Designing a minibinder against a DUF1653 domain-containing protein

Target sequence: MNVLQEDRSMQLQPGLYRHYKGPQYRVFSVARHSETEEEVVFYQALYGDFGMWVRPLSMFLESVEVDGEHVPRFALVEAEPSLFSRT

Starting binder: SIRRELKRLKKERDRYKKLIKKAKGDKEKRFRLQQKMVKVILKLASLAGAKSLPIKPSGKPKGGEYEFDLKDLDKAANKQLRKFEKKLAQ

In silico complex, binder last:
Amino acid sequence: MNVLQEDRSMQLQPGLYRHYKGPQYRVFSVARHSETEEEVVFYQALYGDFGMWVRPLSMFLESVEVDGEHVPRFALVEAEPSLFSRT
Amino acid sequence: SIRRELKRLKKERDRYKKLIKKAKGDKEKRFRLQQKMVKVILKLASLAGAKSLPIKPSGKPKGGEYEFDLKDLDKAANKQLRKFEKKLAQ
């Protein structure tokens, strides 16, 4: 059973993240879309209306090109402990 | 015991839920309380054996993102809790 290798490689570190344009977000966990079973990132904006959002995990992990450099769309600023299974 | 810890966390969650309701109109206070309530909900789900929770996003996506309602997270966690608590009673 190789459940630990492939599924765990897609896990995301919870914590404070910065979007490449500046705004910060708090990532709580990876969750599962109840209808599609797609993995999504569950997070809250730390600005404006402080909205709570989900985004596909693959889209959260994308890099973007800024002035010829590839940077992560969301970069980890401060790690927090996971609240699931890896306590 | 795990039953004692679950009971304590349920009380804490319910307290944050009441405080969020009382903070209507204060976006920053509600945001801070929401973060605390989410952590308690995820802790409850984890203690009940969940490895992740299903989330039902609402509405149309806004720039590739979906808004979600904290109530739906709470409902998903409560389903896991009820299933777990039935096992403990056996």

Every structure and binding outcome here comes from computer models of the complex, and none has been measured.

What does L42N/Y66L/F68L do to predicted binding? Binder Leu42 rests on target Leu83 and Phe84, while binder Tyr66 and Phe68 pair backbones with a target strand, Phe68 also touching target Phe42, Met52, Trp53 and Val54. Predicted binding falls sharply, and the variant finds no reliable placement. Weakening two hydrophobic patches at once may be responsible.

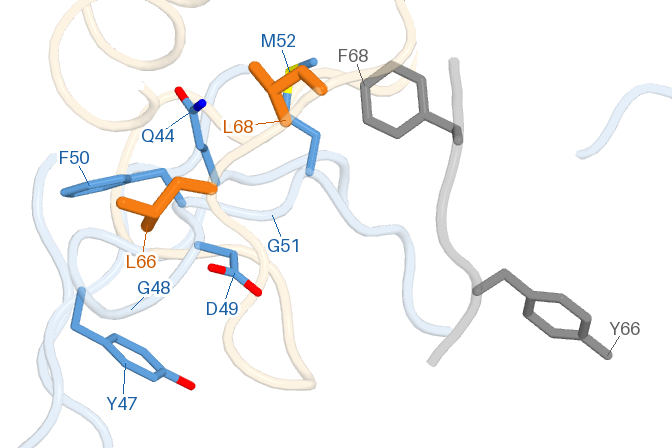
F68L and Y66L on the parent's pose near target Phe50 and Met52, with old side chains gray, new ones orange and target residues blue. These views use one predicted model apiece and draw its polar contacts as dashes; the text counts only contacts that most of the models share.

Does Q35V/L70Q hurt modelled binding? Binder Gln35 hydrogen-bonds to target Arg26 and lies against Phe28, and binder Leu70 touches target Met52. Yes, it is predicted to hurt badly, again leaving no dependable pose. Valine cannot make that hydrogen bond, and glutamine is a polar neighbor for methionine, so either could matter.

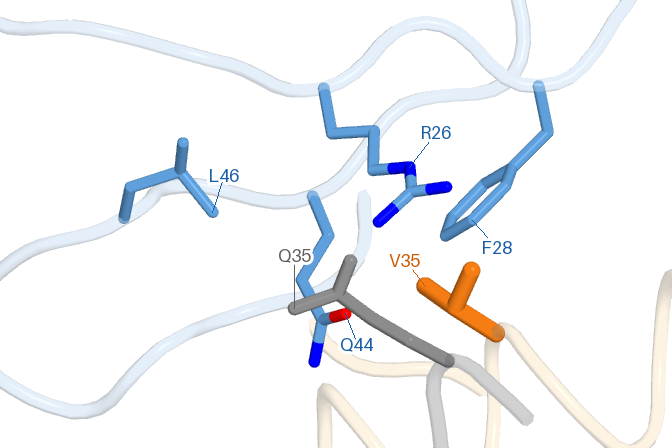
Q35V on the parent's pose, with target Arg26 and Phe28.

Would K39G/K56Y/P57E be predicted to bind better or worse than the parent, our best design so far? Binder Lys39 touches target Leu83 near the like-charged Arg26, binder Lys56 grazes target Ser34 and Glu35, and binder Pro57 sits on target His33 and Val54. Far worse, the prediction says. Tyr56 meets Ser34 and Glu57 hydrogen-bonds to His33, but the Val54 contact goes and Gly39 hardly reaches Leu83. Adding glycine and removing proline may loosen both helix and loop.

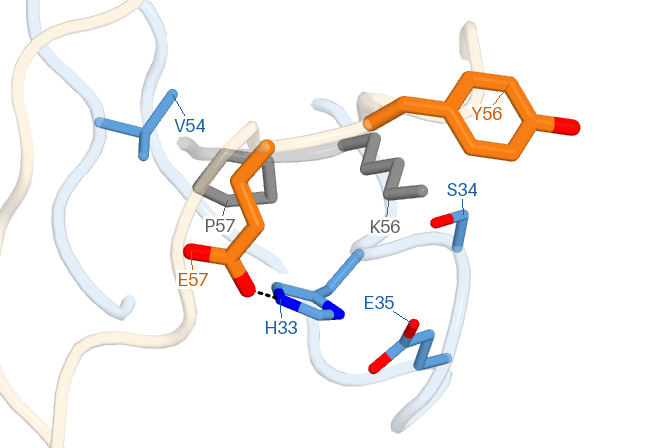
P57E and K56Y beside target His33, Ser34, Glu35 and Val54.

Might K39Q/L70A be expected to bind more poorly? Binder Lys39 lies by target Leu83 and Arg26, and binder Leu70 covers target Met52. Yes, poorer binding is expected. Gln39 keeps the Leu83 contact without the charge repulsion, but Ala70 scarcely reaches Met52. The lost packing may outweigh any electrostatic relief.

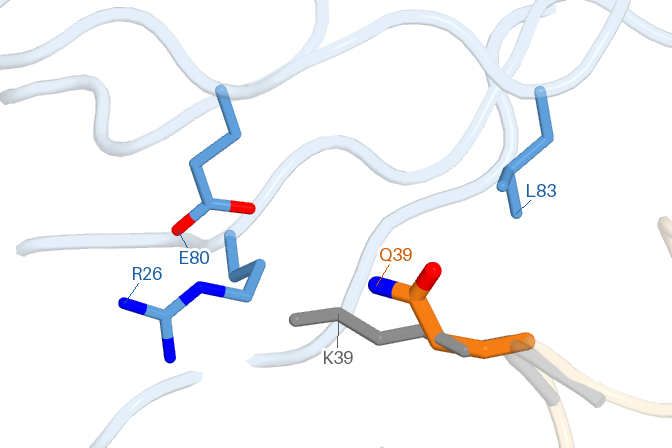
K39Q near target Arg26 and Leu83.

How does Q34R/E67S affect computed binding? Binder Gln34 hydrogen-bonds to target Gln44 and touches Met52, while binder Glu67 leans on target Trp53. It impairs predicted binding. Arg34 and Ser67 keep the packing, but the Gln44 bond disappears, as does the bond from binder Gln35 to target Arg26. Arginine may be too long for this polar network.

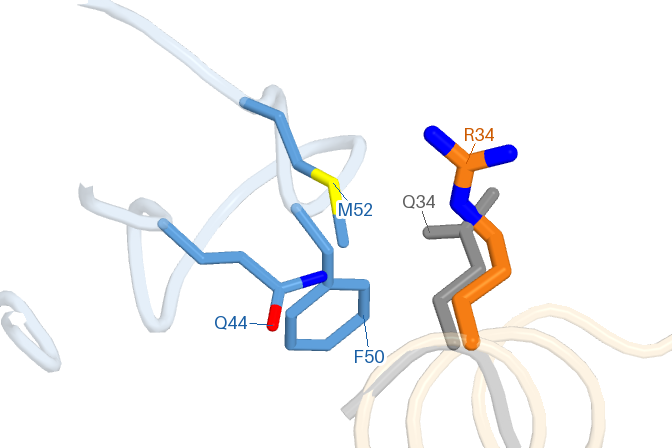
Q34R among target Gln44, Phe50 and Met52.

Does Q34R/A45L/F68I weaken predicted binding? Binder Gln34 bonds to target Gln44, binder Ala45 touches target Phe84, and binder Phe68 fills the patch around target Phe42. Yes, in the model it does. Leu45 and Ile68 retain their partners, whereas Arg34 again misses Gln44. That repetition casts suspicion on arginine, though it is never tested alone.

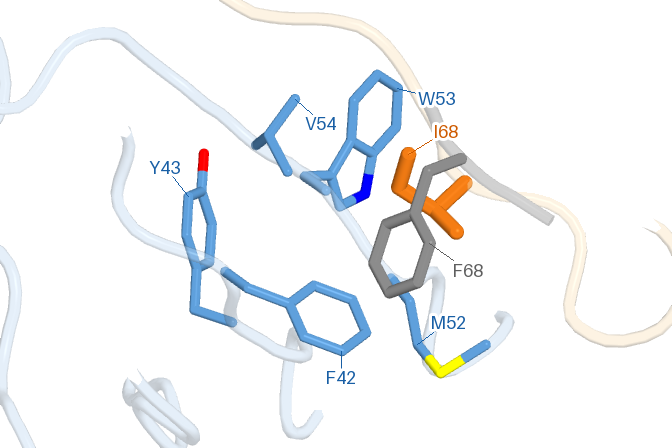
F68I against target Phe42, Met52, Trp53 and Val54.

Would K51L/E65I/Y66F be predicted to bind more or less tightly than the parent? Binder Lys51 skims target Phe84 and Ser85, and binder Tyr66 lies on target Val54. Binder Glu65 hydrogen-bonds to target Tyr43 and forms a salt bridge with Arg55. Less tightly, by prediction. Leu51 reaches target Arg86 and Phe66 behaves like the tyrosine. Ile65 gains target Met59 but gives up both polar links, probably a poor exchange.

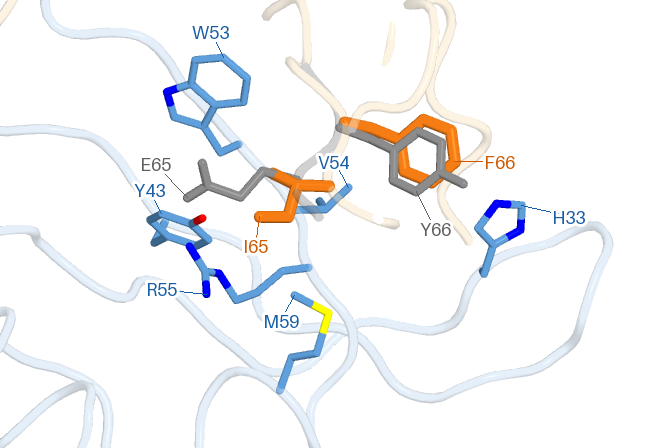
E65I and Y66F with target Tyr43, Val54, Arg55 and Met59.

Might P54D/Y66Q/E67A be expected to bind more poorly? Binder Pro54 touches target Ser34, binder Tyr66 target Val54, and binder Glu67 target Trp53. No, it is predicted to bind better, and it becomes the parent. Asp54 forms a salt bridge with target Arg32 and hydrogen-bonds to the Ser34 backbone. Gln66 keeps the backbone pairing and adds a bond to target His33, while Ala67 still meets Trp53. Binder Lys56 also pairs with target Glu35. Well-matched polar partners plausibly explain the gain, though no single mutation can claim it.

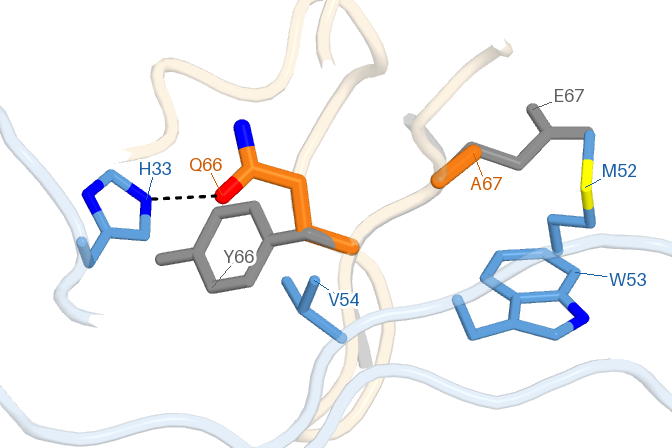
Y66Q and E67A beside target His33, Trp53 and Val54.

What does G64F/E65D do to modelled binding? Binder Gly64 lies loosely by target Val54, Arg55, Pro56 and Met59, and binder Glu65 holds target Tyr43 and Arg55. It has essentially no predicted effect, so the parent stays. Asp65 preserves both polar links, suggesting that a shorter acid suffices. Phe64 gains packing on Met59, while binder Gln66 loses its bond to target His33.

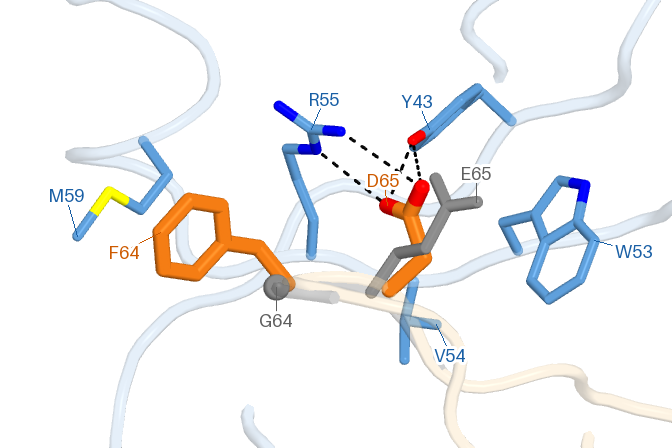
E65D and G64F near target Tyr43, Arg55 and Met59.

Does F31L/D69T hurt computed binding? Binder Phe31 lies against target Gln44, Leu46 and Phe50, and binder Asp69 only brushes target Met52. No, predicted binding is essentially unchanged, and neither mutation is kept. Both new residues have the same neighbors as before, so position 31 apparently needs no aromatic ring.

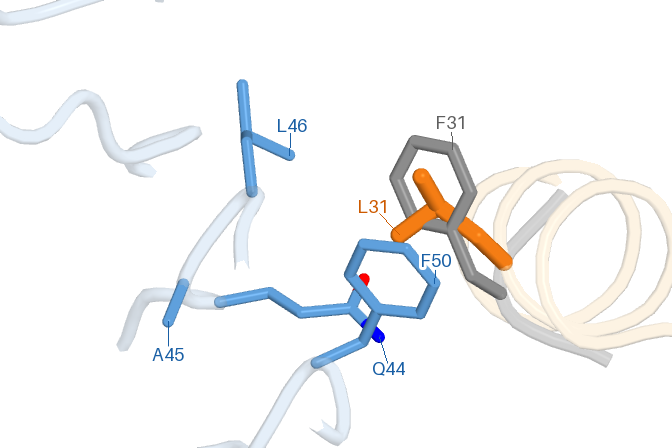
F31L against target Gln44, Leu46 and Phe50.

Would V38I/L70F be predicted to bind better or worse than the parent? Binder Val38 touches target Phe28, and binder Leu70 target Met52. Worse, according to the model. Ile38 additionally reaches target Phe42 and Met52, and Phe70 stays on Met52, but binder Gln35 loses contact with Phe28. Crowding is possible, although the contacts offer no clear explanation.

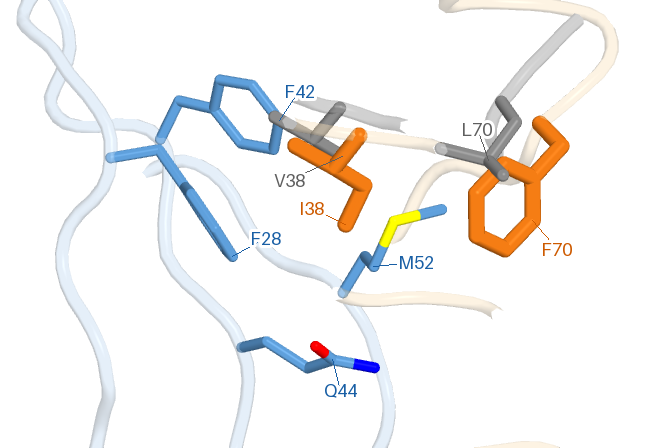
V38I and L70F around target Phe28, Phe42 and Met52.

Might L42R/E65P be expected to bind more poorly? Binder Leu42 now nestles among target Phe42, Leu83 and Phe84, and binder Glu65 bonds to target Tyr43 and Arg55. Yes, much poorer binding is expected. Arg42 leaves that cluster, only grazing target Phe28 and Ser29, and Pro65 makes neither polar link. A charge is probably unwelcome among these oily side chains, but both losses could contribute.

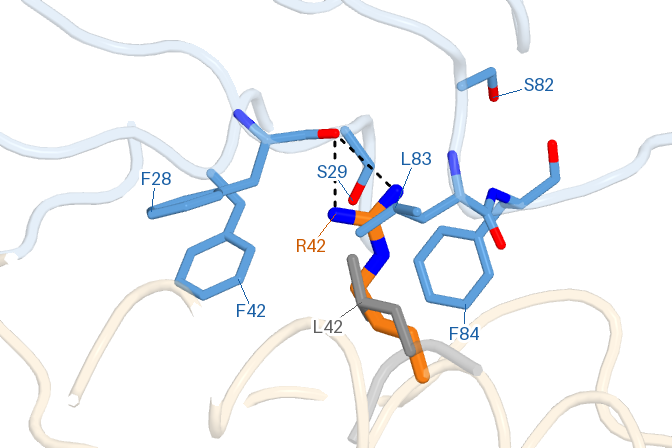
L42R with target Phe28, Phe42, Leu83 and Phe84.

How does V38S/L53M/I55L affect modelled binding? Binder Val38 touches target Phe28. Binder Leu53 and Ile55 pair backbones with target Arg32, and Ile55 also bonds to Ser34 and touches Ala31 and Phe42. Predicted binding hardly moves, and the parent stays. Ser38 still meets Phe28, Met53 reaches target Phe42 and Phe84, and Leu55 loses Ala31. The backbone bonds all survive, which may explain the tolerance.

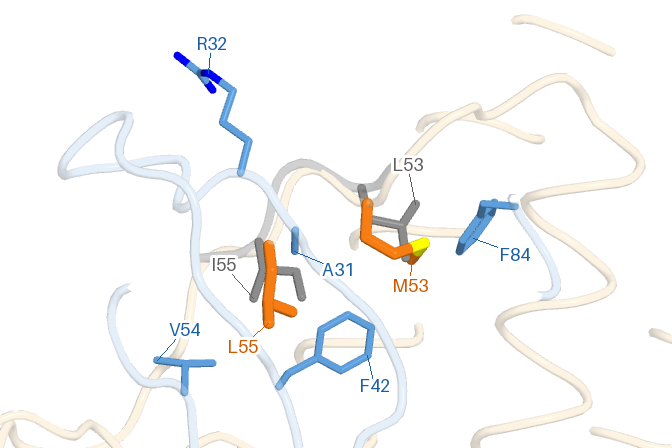
I55L and L53M near target Ala31, Arg32, Phe42 and Phe84.

Does S52T/L53E/E65D weaken computed binding? Binder Ser52 skims target Val30 and Phe84, binder Leu53 pairs with the backbone of target Arg32, and binder Glu65 holds target Tyr43 and Arg55. Yes, predicted binding drops steeply, with no trustworthy pose. Asp65 was tolerated earlier, which points toward the other mutations. Glu53 may put a charge where methionine found aromatic rings.

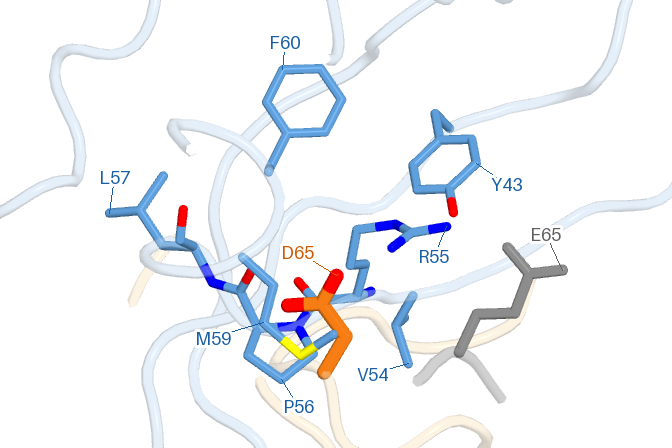
E65D on the parent's pose, with target Tyr43 and Arg55.

Would E28M/S52E be predicted to bind more or less tightly than the parent? Binder Glu28 hardly touches target Phe50, and binder Ser52 sits loosely by target Val30 and Phe84. Neither, as the prediction is about the same, and the parent stays. Met28 settles on Phe50, and Glu52 meets target Ala31 but approaches the like-charged Glu39. Added packing and repulsion may cancel.

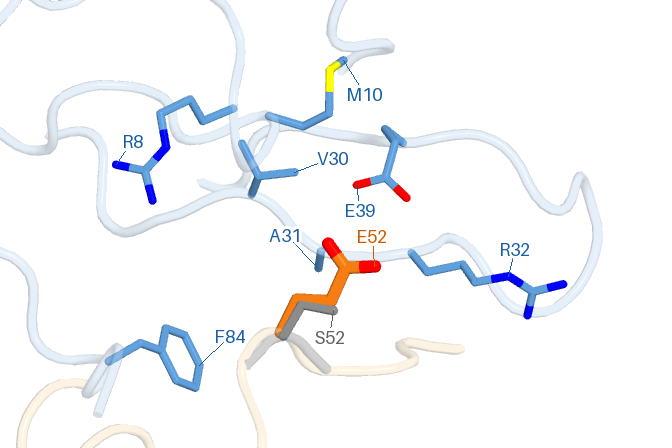
S52E near target Ala31, Arg32 and Glu39.

Might F31M/S52E be expected to bind more poorly? Binder Phe31 touches target Gln44, Leu46 and Phe50, while binder Ser52 makes little contact. No, it is expected to bind better, and it becomes the parent. Met31 keeps Gln44 and Phe50 but releases Leu46, and Glu52 sits as in the previous variant. That comparison hints that flexible methionine fits well here, though it is not tested alone and the contacts do not explain the gain.

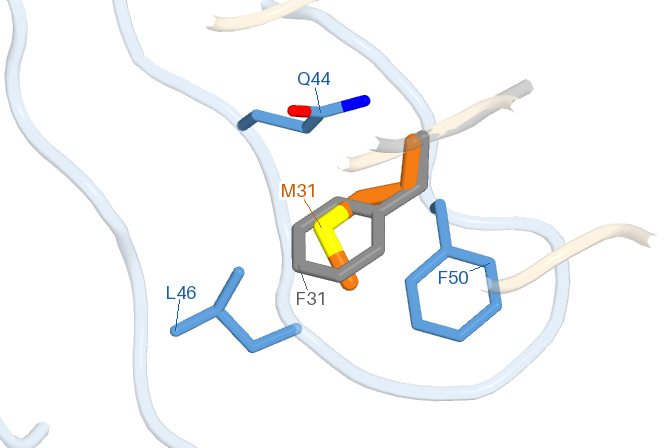
F31M beside target Gln44, Leu46 and Phe50.

What does L42I/E65Q/Q66I do to computed binding? Binder Leu42 sits among target Phe42, Leu83 and Phe84, binder Glu65 holds target Tyr43 and Arg55, and binder Gln66 bonds to target His33. It makes little predicted difference and is not adopted. Ile42 keeps the cluster, and Gln65 hydrogen-bonds to both partners, suggesting that charge is optional there. Ile66 trades the His33 bond for packing on target Val54.

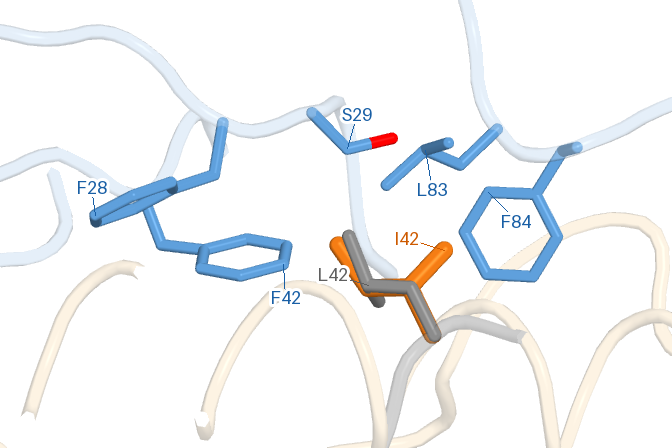
L42I among target Phe42, Leu83 and Phe84.

Does L47E/P57N/F68L hurt modelled binding? Binder Leu47 has no lasting target contact, binder Pro57 rests on target His33 and Val54, and binder Phe68 spans target Phe42, Met52, Trp53 and Val54. Yes, it is predicted to hurt. Glu47 remains unengaged and Asn57 hydrogen-bonds to His33, but neither Asn57 nor Leu68 covers Val54. Uncovering that hydrophobic spot may be the cost.

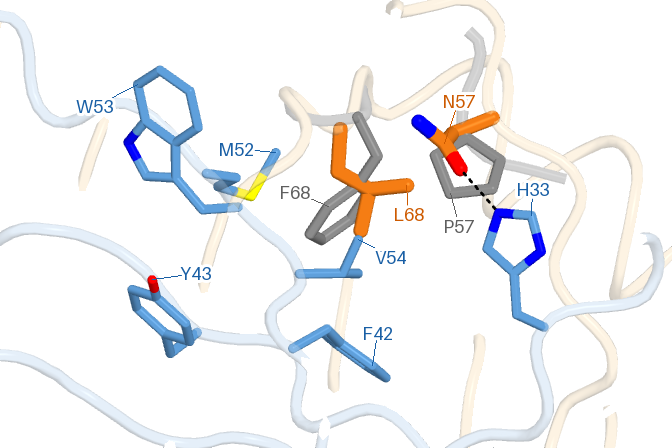
F68L and P57N with target His33, Phe42, Trp53 and Val54.

The best design therefore carries F31M/S52E/P54D/Y66Q/E67A and is predicted to bind far better than the starting binder.

Final binder: SIRRELKRLKKERDRYKKLIKKAKGDKEKRMRLQQKMVKVILKLASLAGAKELDIKPSGKPKGGEQAFDLKDLDKAANKQLRKFEKKLAQ

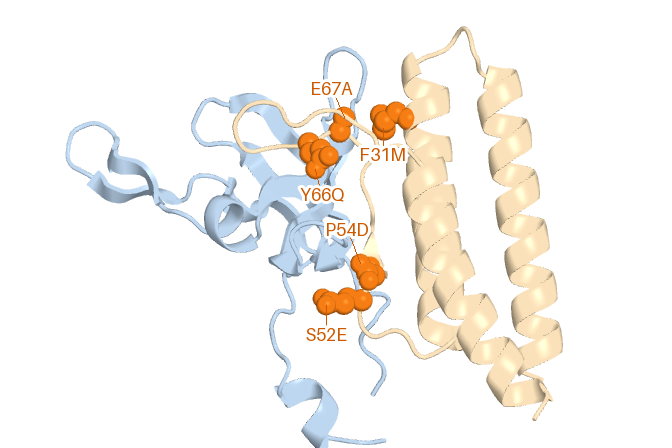
The final complex, with the target pale blue, the binder pale orange and side chains that differ from the start as orange spheres.

What, then, does this target want? The predictions favor a binder helix with leucine or isoleucine at 42 against target Phe42, Leu83 and Phe84, and a nonpolar residue such as methionine at 31 against target Phe50. Between them, binder Gln34 and Gln35 supply hydrogen bonds to target Gln44 and Arg26.

They also favor backbone pairing from nonpolar binder residues 53 and 55 to target Arg32 and Ser34, and from binder 66 and 68 to target Val54 and Met52. Binder Pro57, Phe68 and Leu70 cover the nearby hydrophobic surface. Position 65 suits an acid or amide that reaches target Tyr43 and Arg55, and binder Asp54, Gln66 and Ala67 are predicted to help as a set.

Because the mutations come in groups, the cautions are inferences. The predictions favor avoiding polar or charged residues at binder position 42, an acid at 53, arginine at 34 and nonpolar residues at 65. Every variant that replaces binder Lys39, Pro57, Phe68 or Leu70 also fares worse in the models, even when it adds new contacts.